# Substitutions in a minibinder against a pentapeptide repeat protein

The binder covers a surface of strands, loops and a short helical segment on a pentapeptide repeat-containing protein from Verrucomicrobiaceae, where exposed hydrophobic side chains lie alongside several acidic ones. The 86-residue minibinder meets it with helices 3 and 4 and adjoining loops.

Target sequence: MADVPANGSLQTSETFRENWSDRTVGRVEFCGCEFRNCTFERTVFSDCSFEDCLFDTCDLTLAGIVGSSFSSVTFRNCKLHGIAWHKVGFSFDASFLDSQLDYSSFFGMKLNKIRFTGSRLKEVTFVDAVAREADFSRCEFKDTVFLQTDLSRADFTGARNYAIDVRENQVKGAKFDLPEAVSLLSSFGIRIV

Starting binder sequence: SELEEVIADLEELAEKNPKAREDLKKKTAMLKKGKGNWSLFVRLGAFAIDKARGSADAERIKSTVRRAIRVRADQVEKEGFDPLAD

Here is the predicted structure of the unmutated complex.
């Protein structure tokens, strides 16, 4: 029986090593907290605030984050499958380092300079998003969709298996390396053998 | 519904695009089975936009798909979100 923080409480500079699977955490403010080796499968963080927090080696598969805000938050080595990030509240300032974000959504979000460095992005959706100068370096993509998304000056060096239709997305100044960048030519209907 | 509109557009594209007809039919069938699967819905919408490019219906289909995506994005928490479909 794992206790979750009381609704409306403030948690400051705490280190959590918890299993809150299938629990609801409501209206909690986390400031300067660390979540290490936590299991938050299907945890609902409702109207929570995370400021200067680190999630290290946590599993947040199918977590709910409706109305929650993130300021200077880092997810490192986390499993973040199936999260609808577009349901965040007022602010979203987070980085995803060496993490797995399969099936997650960033619909309509302002993600300028966001870091996905070294992360796995399988079946992730970026639709109507603004991700100028985003760091997708060394990402492993699979079936991830970019649609009507501004990727100006984004970094795709070392990234693999991305599919970006340059006629449906803005890629001015974005960095790509060979040989993977050849895939961008397929958006013009040519075959690359 | 917006899903039904996207399905209708995919079916219409299949009738008008012989080279892509079988692939479009396959993708349409997947969409009909993909209840609650957000990523599949978005991927098939993007596929429809790609295959409609250059046709008389291109702008209508793009508008329909984008509207359907927007409506579904607003509802995702209500309709189950199945990101781990095998």

All structures and outcomes here are computed rather than measured, and real binding may differ. Each variant is compared with its parent, the best design up to that point. Residues belong to the binder unless identified as the target's.

## Ala20Val

The predicted effect of Ala20Val is an increase in binding. Neither side chain at this loop position makes steady contact with the target. Elsewhere, Phe81 gains contact with target Ile83, so the benefit may be indirect. The substitution is carried forward.

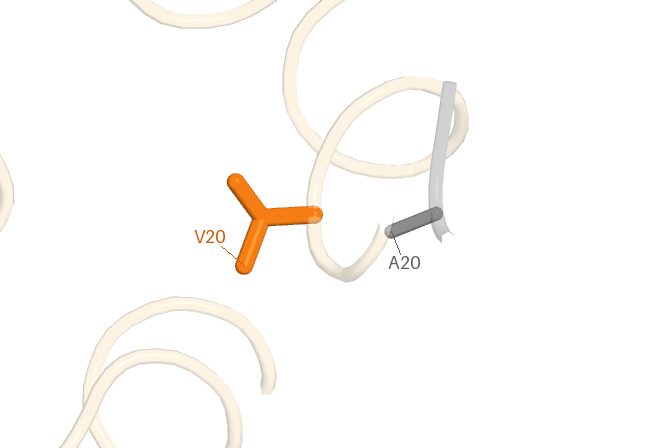
Ala20Val, with the old binder overlaid on the new pose, the old side chain gray and the new orange; target residues, blue in close-ups, are too distant to appear. Only one of the repeated predictions is pictured each time, with dashes for its possible hydrogen bonds; a bond that most other predictions lack is treated as absent in the text.

## Ala73Leu

Ala73Leu probably impairs binding, according to the prediction. Ala73 in helix 4 rests against target Phe107. Leucine keeps that contact and also touches target His86, but Trp38 loses its packing against target Ser105. The extra bulk may shift how the binder sits, and alanine is retained.

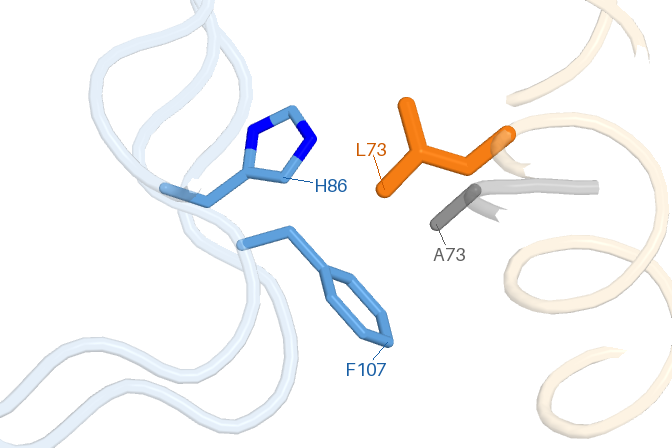
Ala73Leu with target His86 and Phe107.

## Arg53Glu

As modelled, the Arg53Glu variant seems to bind far less strongly than the parent. Loop residue Arg53 forms salt bridges with target Asp165 and Glu168, despite lying near the positive target Arg167. Glutamate pairs with that arginine instead and gives up both original bridges, while Trp38 loses contact with target Ser105. The acidic partners appear to matter more, and Arg53 stays.

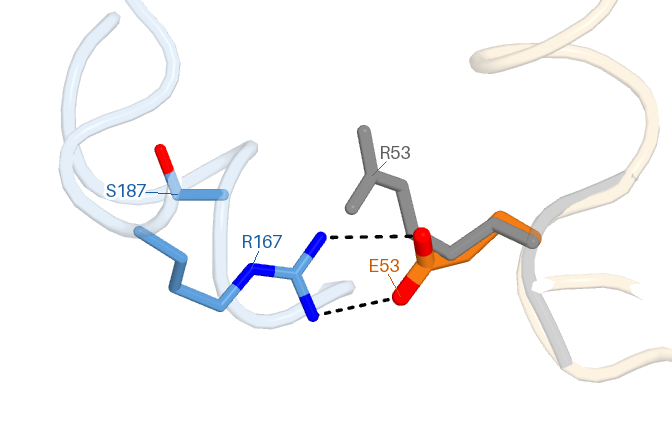
Arg53Glu with target Arg167 and Ser187, the old binder overlaid on the new pose.

## Val76Asp

The computed change for Val76Asp is a large decrease in binding. In the parent, loop residue Val76 makes a backbone hydrogen bond with target Lys87. The variant cannot be placed reliably on the target, so its contacts offer no explanation. Valine is kept.

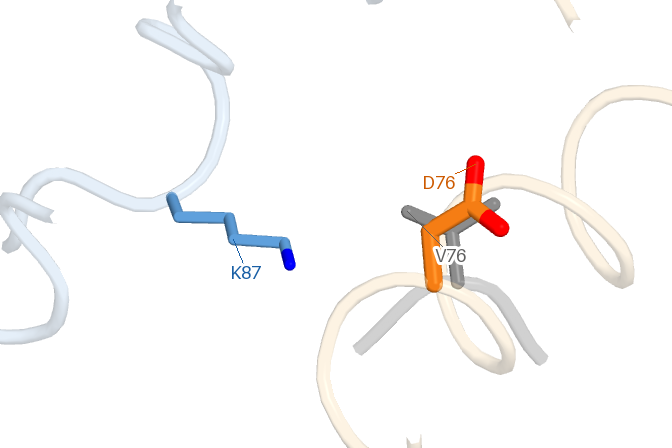
Val76Asp with target Lys87.

## Leu84Tyr

Leu84Tyr is expected to impair binding. Leu84, in the C-terminal loop, lies against target Tyr103, and tyrosine keeps this contact while also reaching target Leu62. The added contact does not explain the decline, and the parent is unchanged.

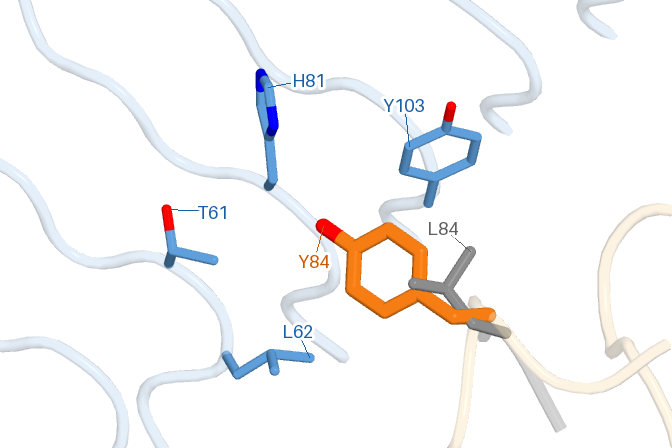
Leu84Tyr with target Thr61, Leu62, His81 and Tyr103.

## Lys78Arg

The Lys78Arg variant appears, in the prediction, to bind far more strongly than the parent. Loop residue Lys78 has no steady target partner, whereas arginine hydrogen-bonds to the backbone of target Arg42 and lies against that residue and target Leu62. Its flat guanidinium group offers more hydrogen-bond donors and packing surface at the same charge, which may explain the gain.

Nearby, Ala73 gains a backbone hydrogen bond with target His86, and Asp82 replaces Pro83 against target Leu62. Glu77 and Phe81 lose contact with target Lys87 and Ile83, respectively. Arg78 joins Val20 in the parent.

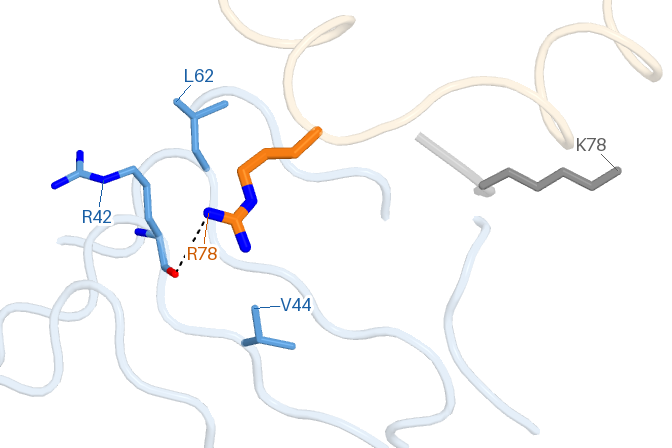
Lys78Arg with target Arg42, Val44 and Leu62, the old binder overlaid on the new pose.

## Arg43Lys, Phe81Tyr and Pro83Asn

For Arg43Lys, Phe81Tyr and Pro83Asn together, the predicted change is a large decrease in binding. In helix 3, Lys43 lacks arginine's salt bridge with target Glu123. In the loop, the ring at 81 leaves target Gly82, Ala84 and Ser105 for target Leu62, and Asn83 loses proline's contact with target Tyr103. Val76 and Arg78 also lose their hydrogen bonds. Gains such as a salt bridge from Asp50 to target Arg167 evidently do not compensate. No single cause is isolated, and the set is dropped.

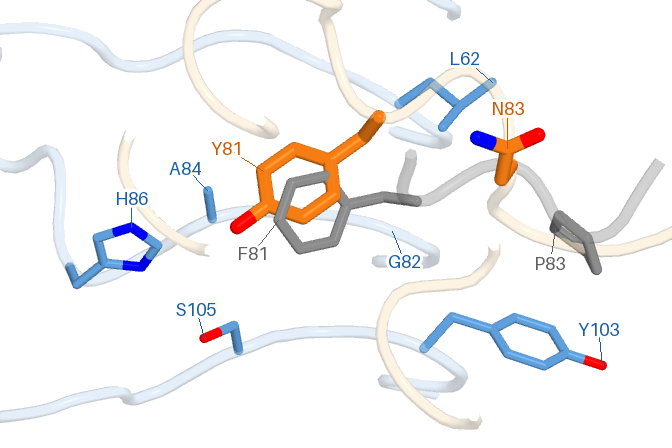
Phe81Tyr and Pro83Asn with target Leu62, Gly82, Ala84, His86, Tyr103 and Ser105.

## Ala46Val

Ala46Val probably impairs binding severely, as modelled. Ala46 in helix 3 only grazes target Val145, while valine packs against target Leu147. Further away, Arg78 loses its hold on target Arg42 and Leu62, although Asp74 and Phe81 gain contacts. The loss at Arg78 may outweigh the local packing, and the variant is set aside.

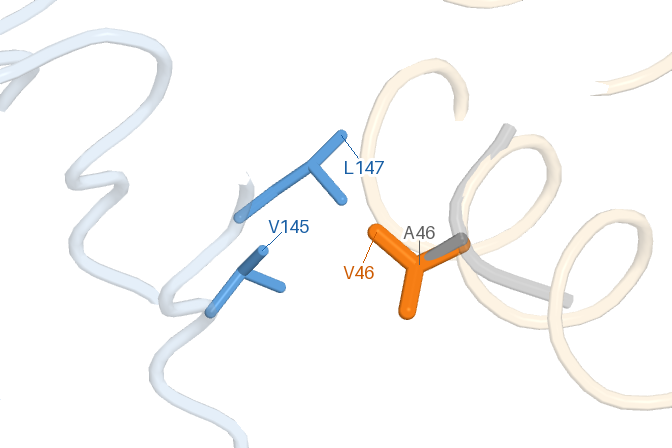
Ala46Val with target Val145 and Leu147.

## Leu84Glu

The modelled Leu84Glu variant seems to bind much more weakly than the parent. Leu84 has no steady target contact in this parent, and neither does glutamate. However, Ala73 loses its backbone hydrogen bond with target His86, and Arg78 parts from target Leu62. Another negative charge may unsettle this already acidic loop. Leucine stays.

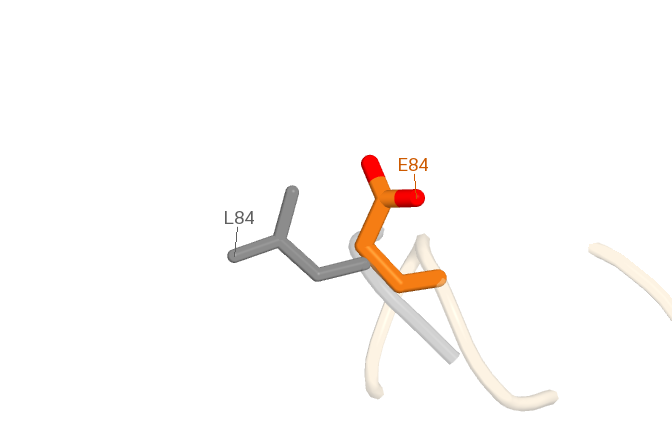
Leu84Glu, with no target residue near enough to be drawn.

## Phe81Arg

The computed effect of Phe81Arg is a large decrease in binding. Phe81 covers target Gly82, Ala84 and Ser105, small residues that plausibly leave room for a flat ring, whereas arginine finds no lasting partner. Glu77 and Leu84 gain contacts, but Trp38 separates from target Phe107, and Ala73 and Arg78 lose hydrogen bonds. Phenylalanine is retained.

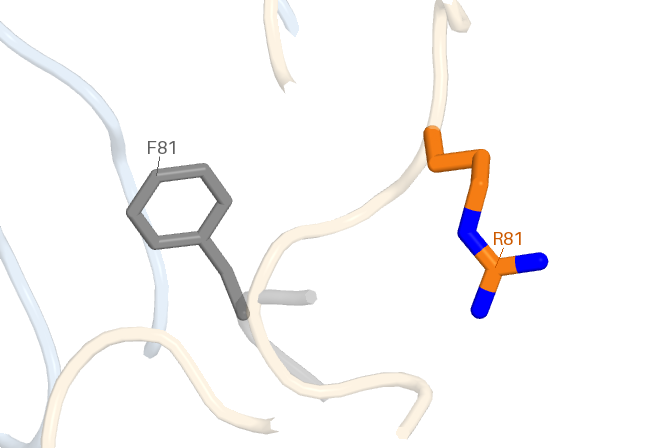
Phe81Arg, with the old binder overlaid on the new pose and no target residue within drawing range.

## Val42Ala, Arg70Phe and Phe81Tyr

Combining Val42Ala, Arg70Phe and Phe81Tyr is expected to impair binding greatly. In the parent, Val42 in helix 3 sits against target Thr125 and Val145, Arg70 in helix 4 against target Phe107, and Phe81 over the patch around target Gly82. The variant has no dependable bound arrangement, so the cause is unresolved and the parent stands.

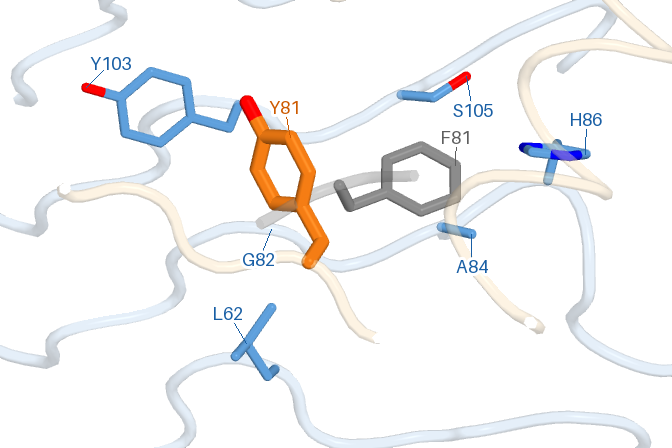
Phe81Tyr with target Leu62, Gly82, Ala84, His86, Tyr103 and Ser105.

## Lys25Glu, Ala46Val and Phe47Arg

With Lys25Glu, Ala46Val and Phe47Arg, the variant appears in the prediction to bind more strongly than the parent. Positions 25 in helix 2 and 47 in helix 3 have no steady target contact before or after, and Val46 brushes target Val145 and Leu147, where alanine brushed only the former. These contacts do not explain the gain. Since Ala46Val alone is unfavorable in the same parent, one or both companions presumably offset or alter its effect. All three are carried forward.

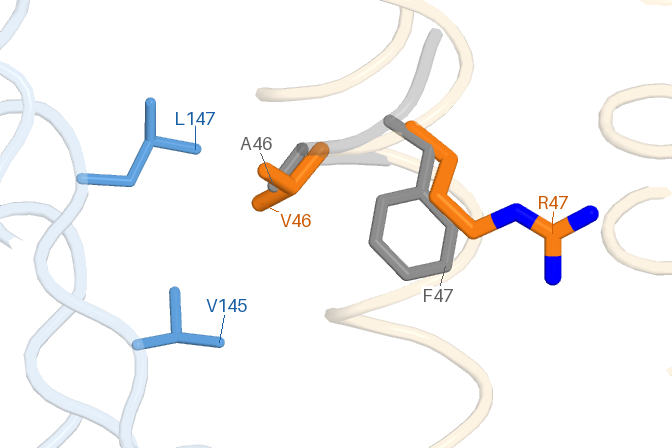
Ala46Val and Phe47Arg with target Val145 and Leu147.

## Arg43Phe, Val46Ser and Arg66Pro

The predicted result of Arg43Phe, Val46Ser and Arg66Pro is a large decrease in binding. The set removes the arginines that pair with target Glu123 and Asp128, along with the lightly contacting Val46, and proline may distort helix 4. These explanations are tentative because the variant's placement is uncertain. None of the three is kept.

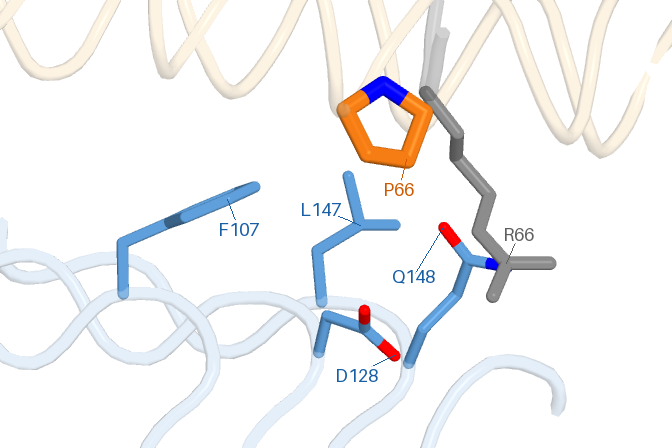
Arg66Pro with target Phe107, Asp128, Leu147 and Gln148.

## Ser39Gln, Ile49Leu and Arg66Lys

Ser39Gln, Ile49Leu and Arg66Lys together probably impair binding, by the model's estimate. In helix 3, Gln39 trades serine's hydrogen bond with target Glu123 for one to the backbone of target Tyr103, and Leu49 only skims target Leu147, against which isoleucine packs. Lys66 still touches target Gln148 but lacks the salt bridge with target Asp128. Any of these may contribute, and the parent is retained.

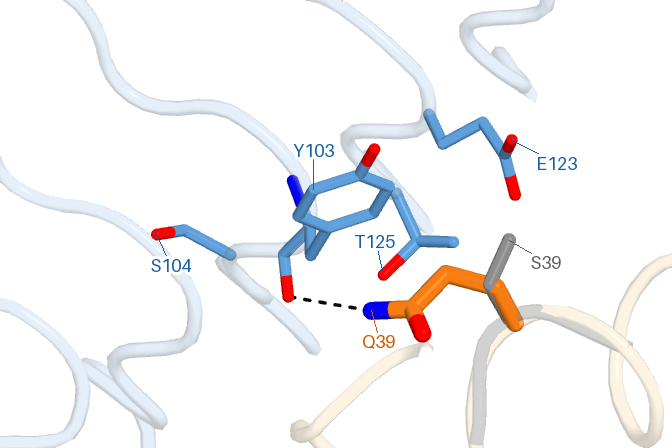
Ser39Gln with target Tyr103, Ser104, Glu123 and Thr125.

## Trp38Tyr, Arg66His and Arg70Trp

As computed, the variant with Trp38Tyr, Arg66His and Arg70Trp seems to bind far less strongly than the parent. In helix 3, Tyr38 touches target Ser105 and Thr125 but lacks tryptophan's hydrogen bond to the latter and its contact with target Phe107. His66 replaces the salt bridge to target Asp128 with a hydrogen bond, while Trp70 remains against target Phe107. Ser39, Ala73 and Arg78 also lose hydrogen bonds. The contributions cannot be separated, and the set is dropped.

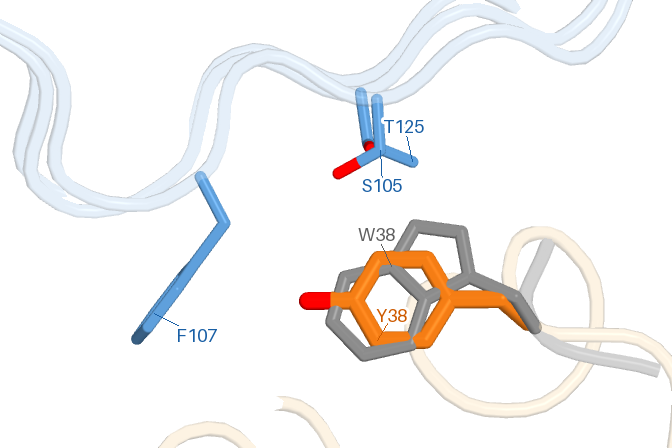
Trp38Tyr with target Ser105, Phe107 and Thr125.

## Arg70Lys

The predicted change in binding for Arg70Lys is essentially none. Both side chains lie against target Phe107, which suggests that either long, positive residue can serve beside this ring. The parent keeps arginine.

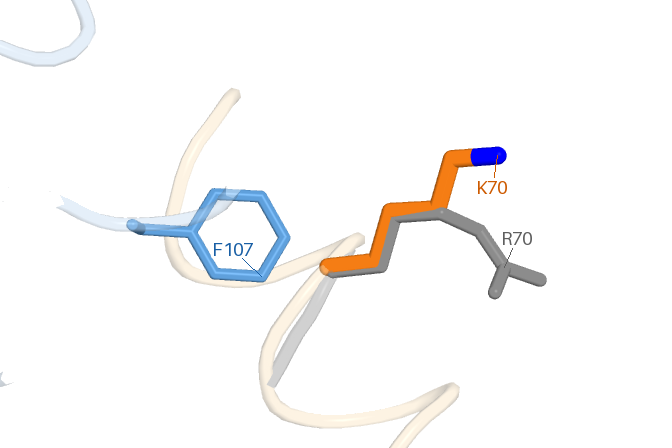
Arg70Lys with target Phe107.

## Ile69Leu, Val76Ile and Arg78Tyr

Ile69Leu, Val76Ile and Arg78Tyr together are expected to impair binding sharply. Leu69 in helix 4 preserves the packing against target Phe107 and Val127, and Ile76 keeps the backbone hydrogen bond with target Lys87. Tyr78 contacts target Val66 instead of target Arg42 and Leu62, while Trp38, Ser39 and Ala73 also lose interactions. Losing Arg78 is a plausible cause, though it is not isolated. The parent stands.

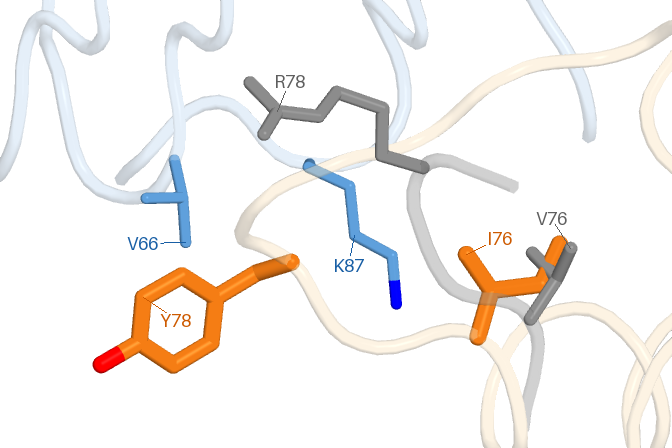
Arg78Tyr and Val76Ile with target Val66 and Lys87, the old binder overlaid on the new pose.

## Ile49Val, Arg70Asn and Arg78Asp

The variant with Ile49Val, Arg70Asn and Arg78Asp appears, as modelled, to bind much more weakly than the parent. The substitutions shorten side chains that contact target Leu147, Phe107 and Arg42, respectively, and reverse the charge at 78. No trustworthy complex emerges to show which matters most, and none is kept.

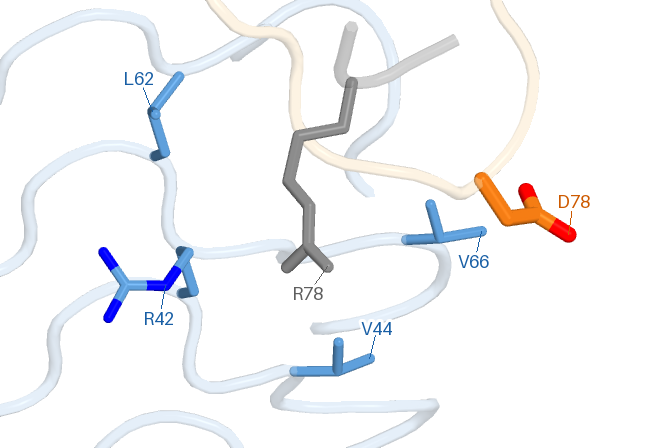
Arg78Asp with target Arg42, Val44, Leu62 and Val66, the variant overlaid on the parent's pose.

## The final design

The best design carries Ala20Val, Lys25Glu, Ala46Val, Phe47Arg and Lys78Arg. It is predicted to bind far better than the starting design, and its interface is modelled with confidence.

Final binder sequence: SELEEVIADLEELAEKNPKVREDLEKKTAMLKKGKGNWSLFVRLGVRAIDKARGSADAERIKSTVRRAIRVRADQVEREGFDPLAD

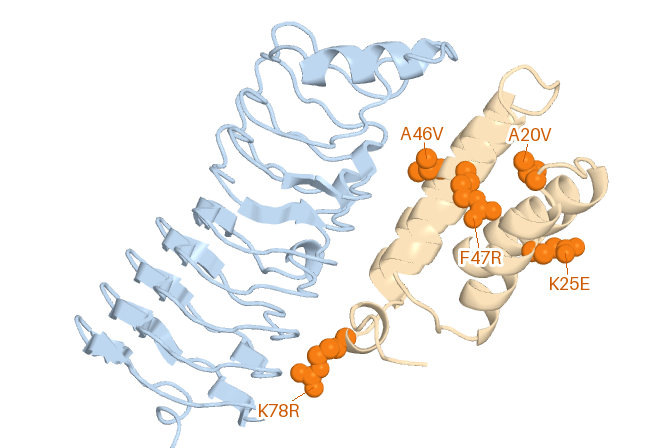
The final complex, with the target pale blue, the binder pale orange and side chains that differ from the start as orange spheres.

## What the predictions favor on this target

The predictions favor a hydrophobic center, with Trp38 and Ile69 against target Phe107, Val42 against target Val145 and Ile49 against target Leu147. Around it, Ser39 and Arg43 engage target Glu123, Arg66 pairs with target Asp128, and Arg53 and Lys62 meet the acidic patch of target Asp165 and Glu168. Of these, only Arg53 is tested alone; support for the others comes from contacts or combined substitutions.

In helix 4, the small alanine is preferred to leucine at 73, while 70 accepts arginine or lysine. In the C-terminal loop, the favored residues are arginine at 78, reaching the backbone of target Arg42, and phenylalanine at 81, covering small target residues.

The predictions disfavor acidic side chains at 53, 76 and 84, arginine at 81, tyrosine at 84, and combinations that remove the salt bridges at 43 or 66. Valine at 46 is favored only alongside Glu25 and Arg47, so positions without target contact also deserve attention. An added contact is not enough in itself: the favored designs also preserve the interactions around Trp38 and keep Arg78 on the target.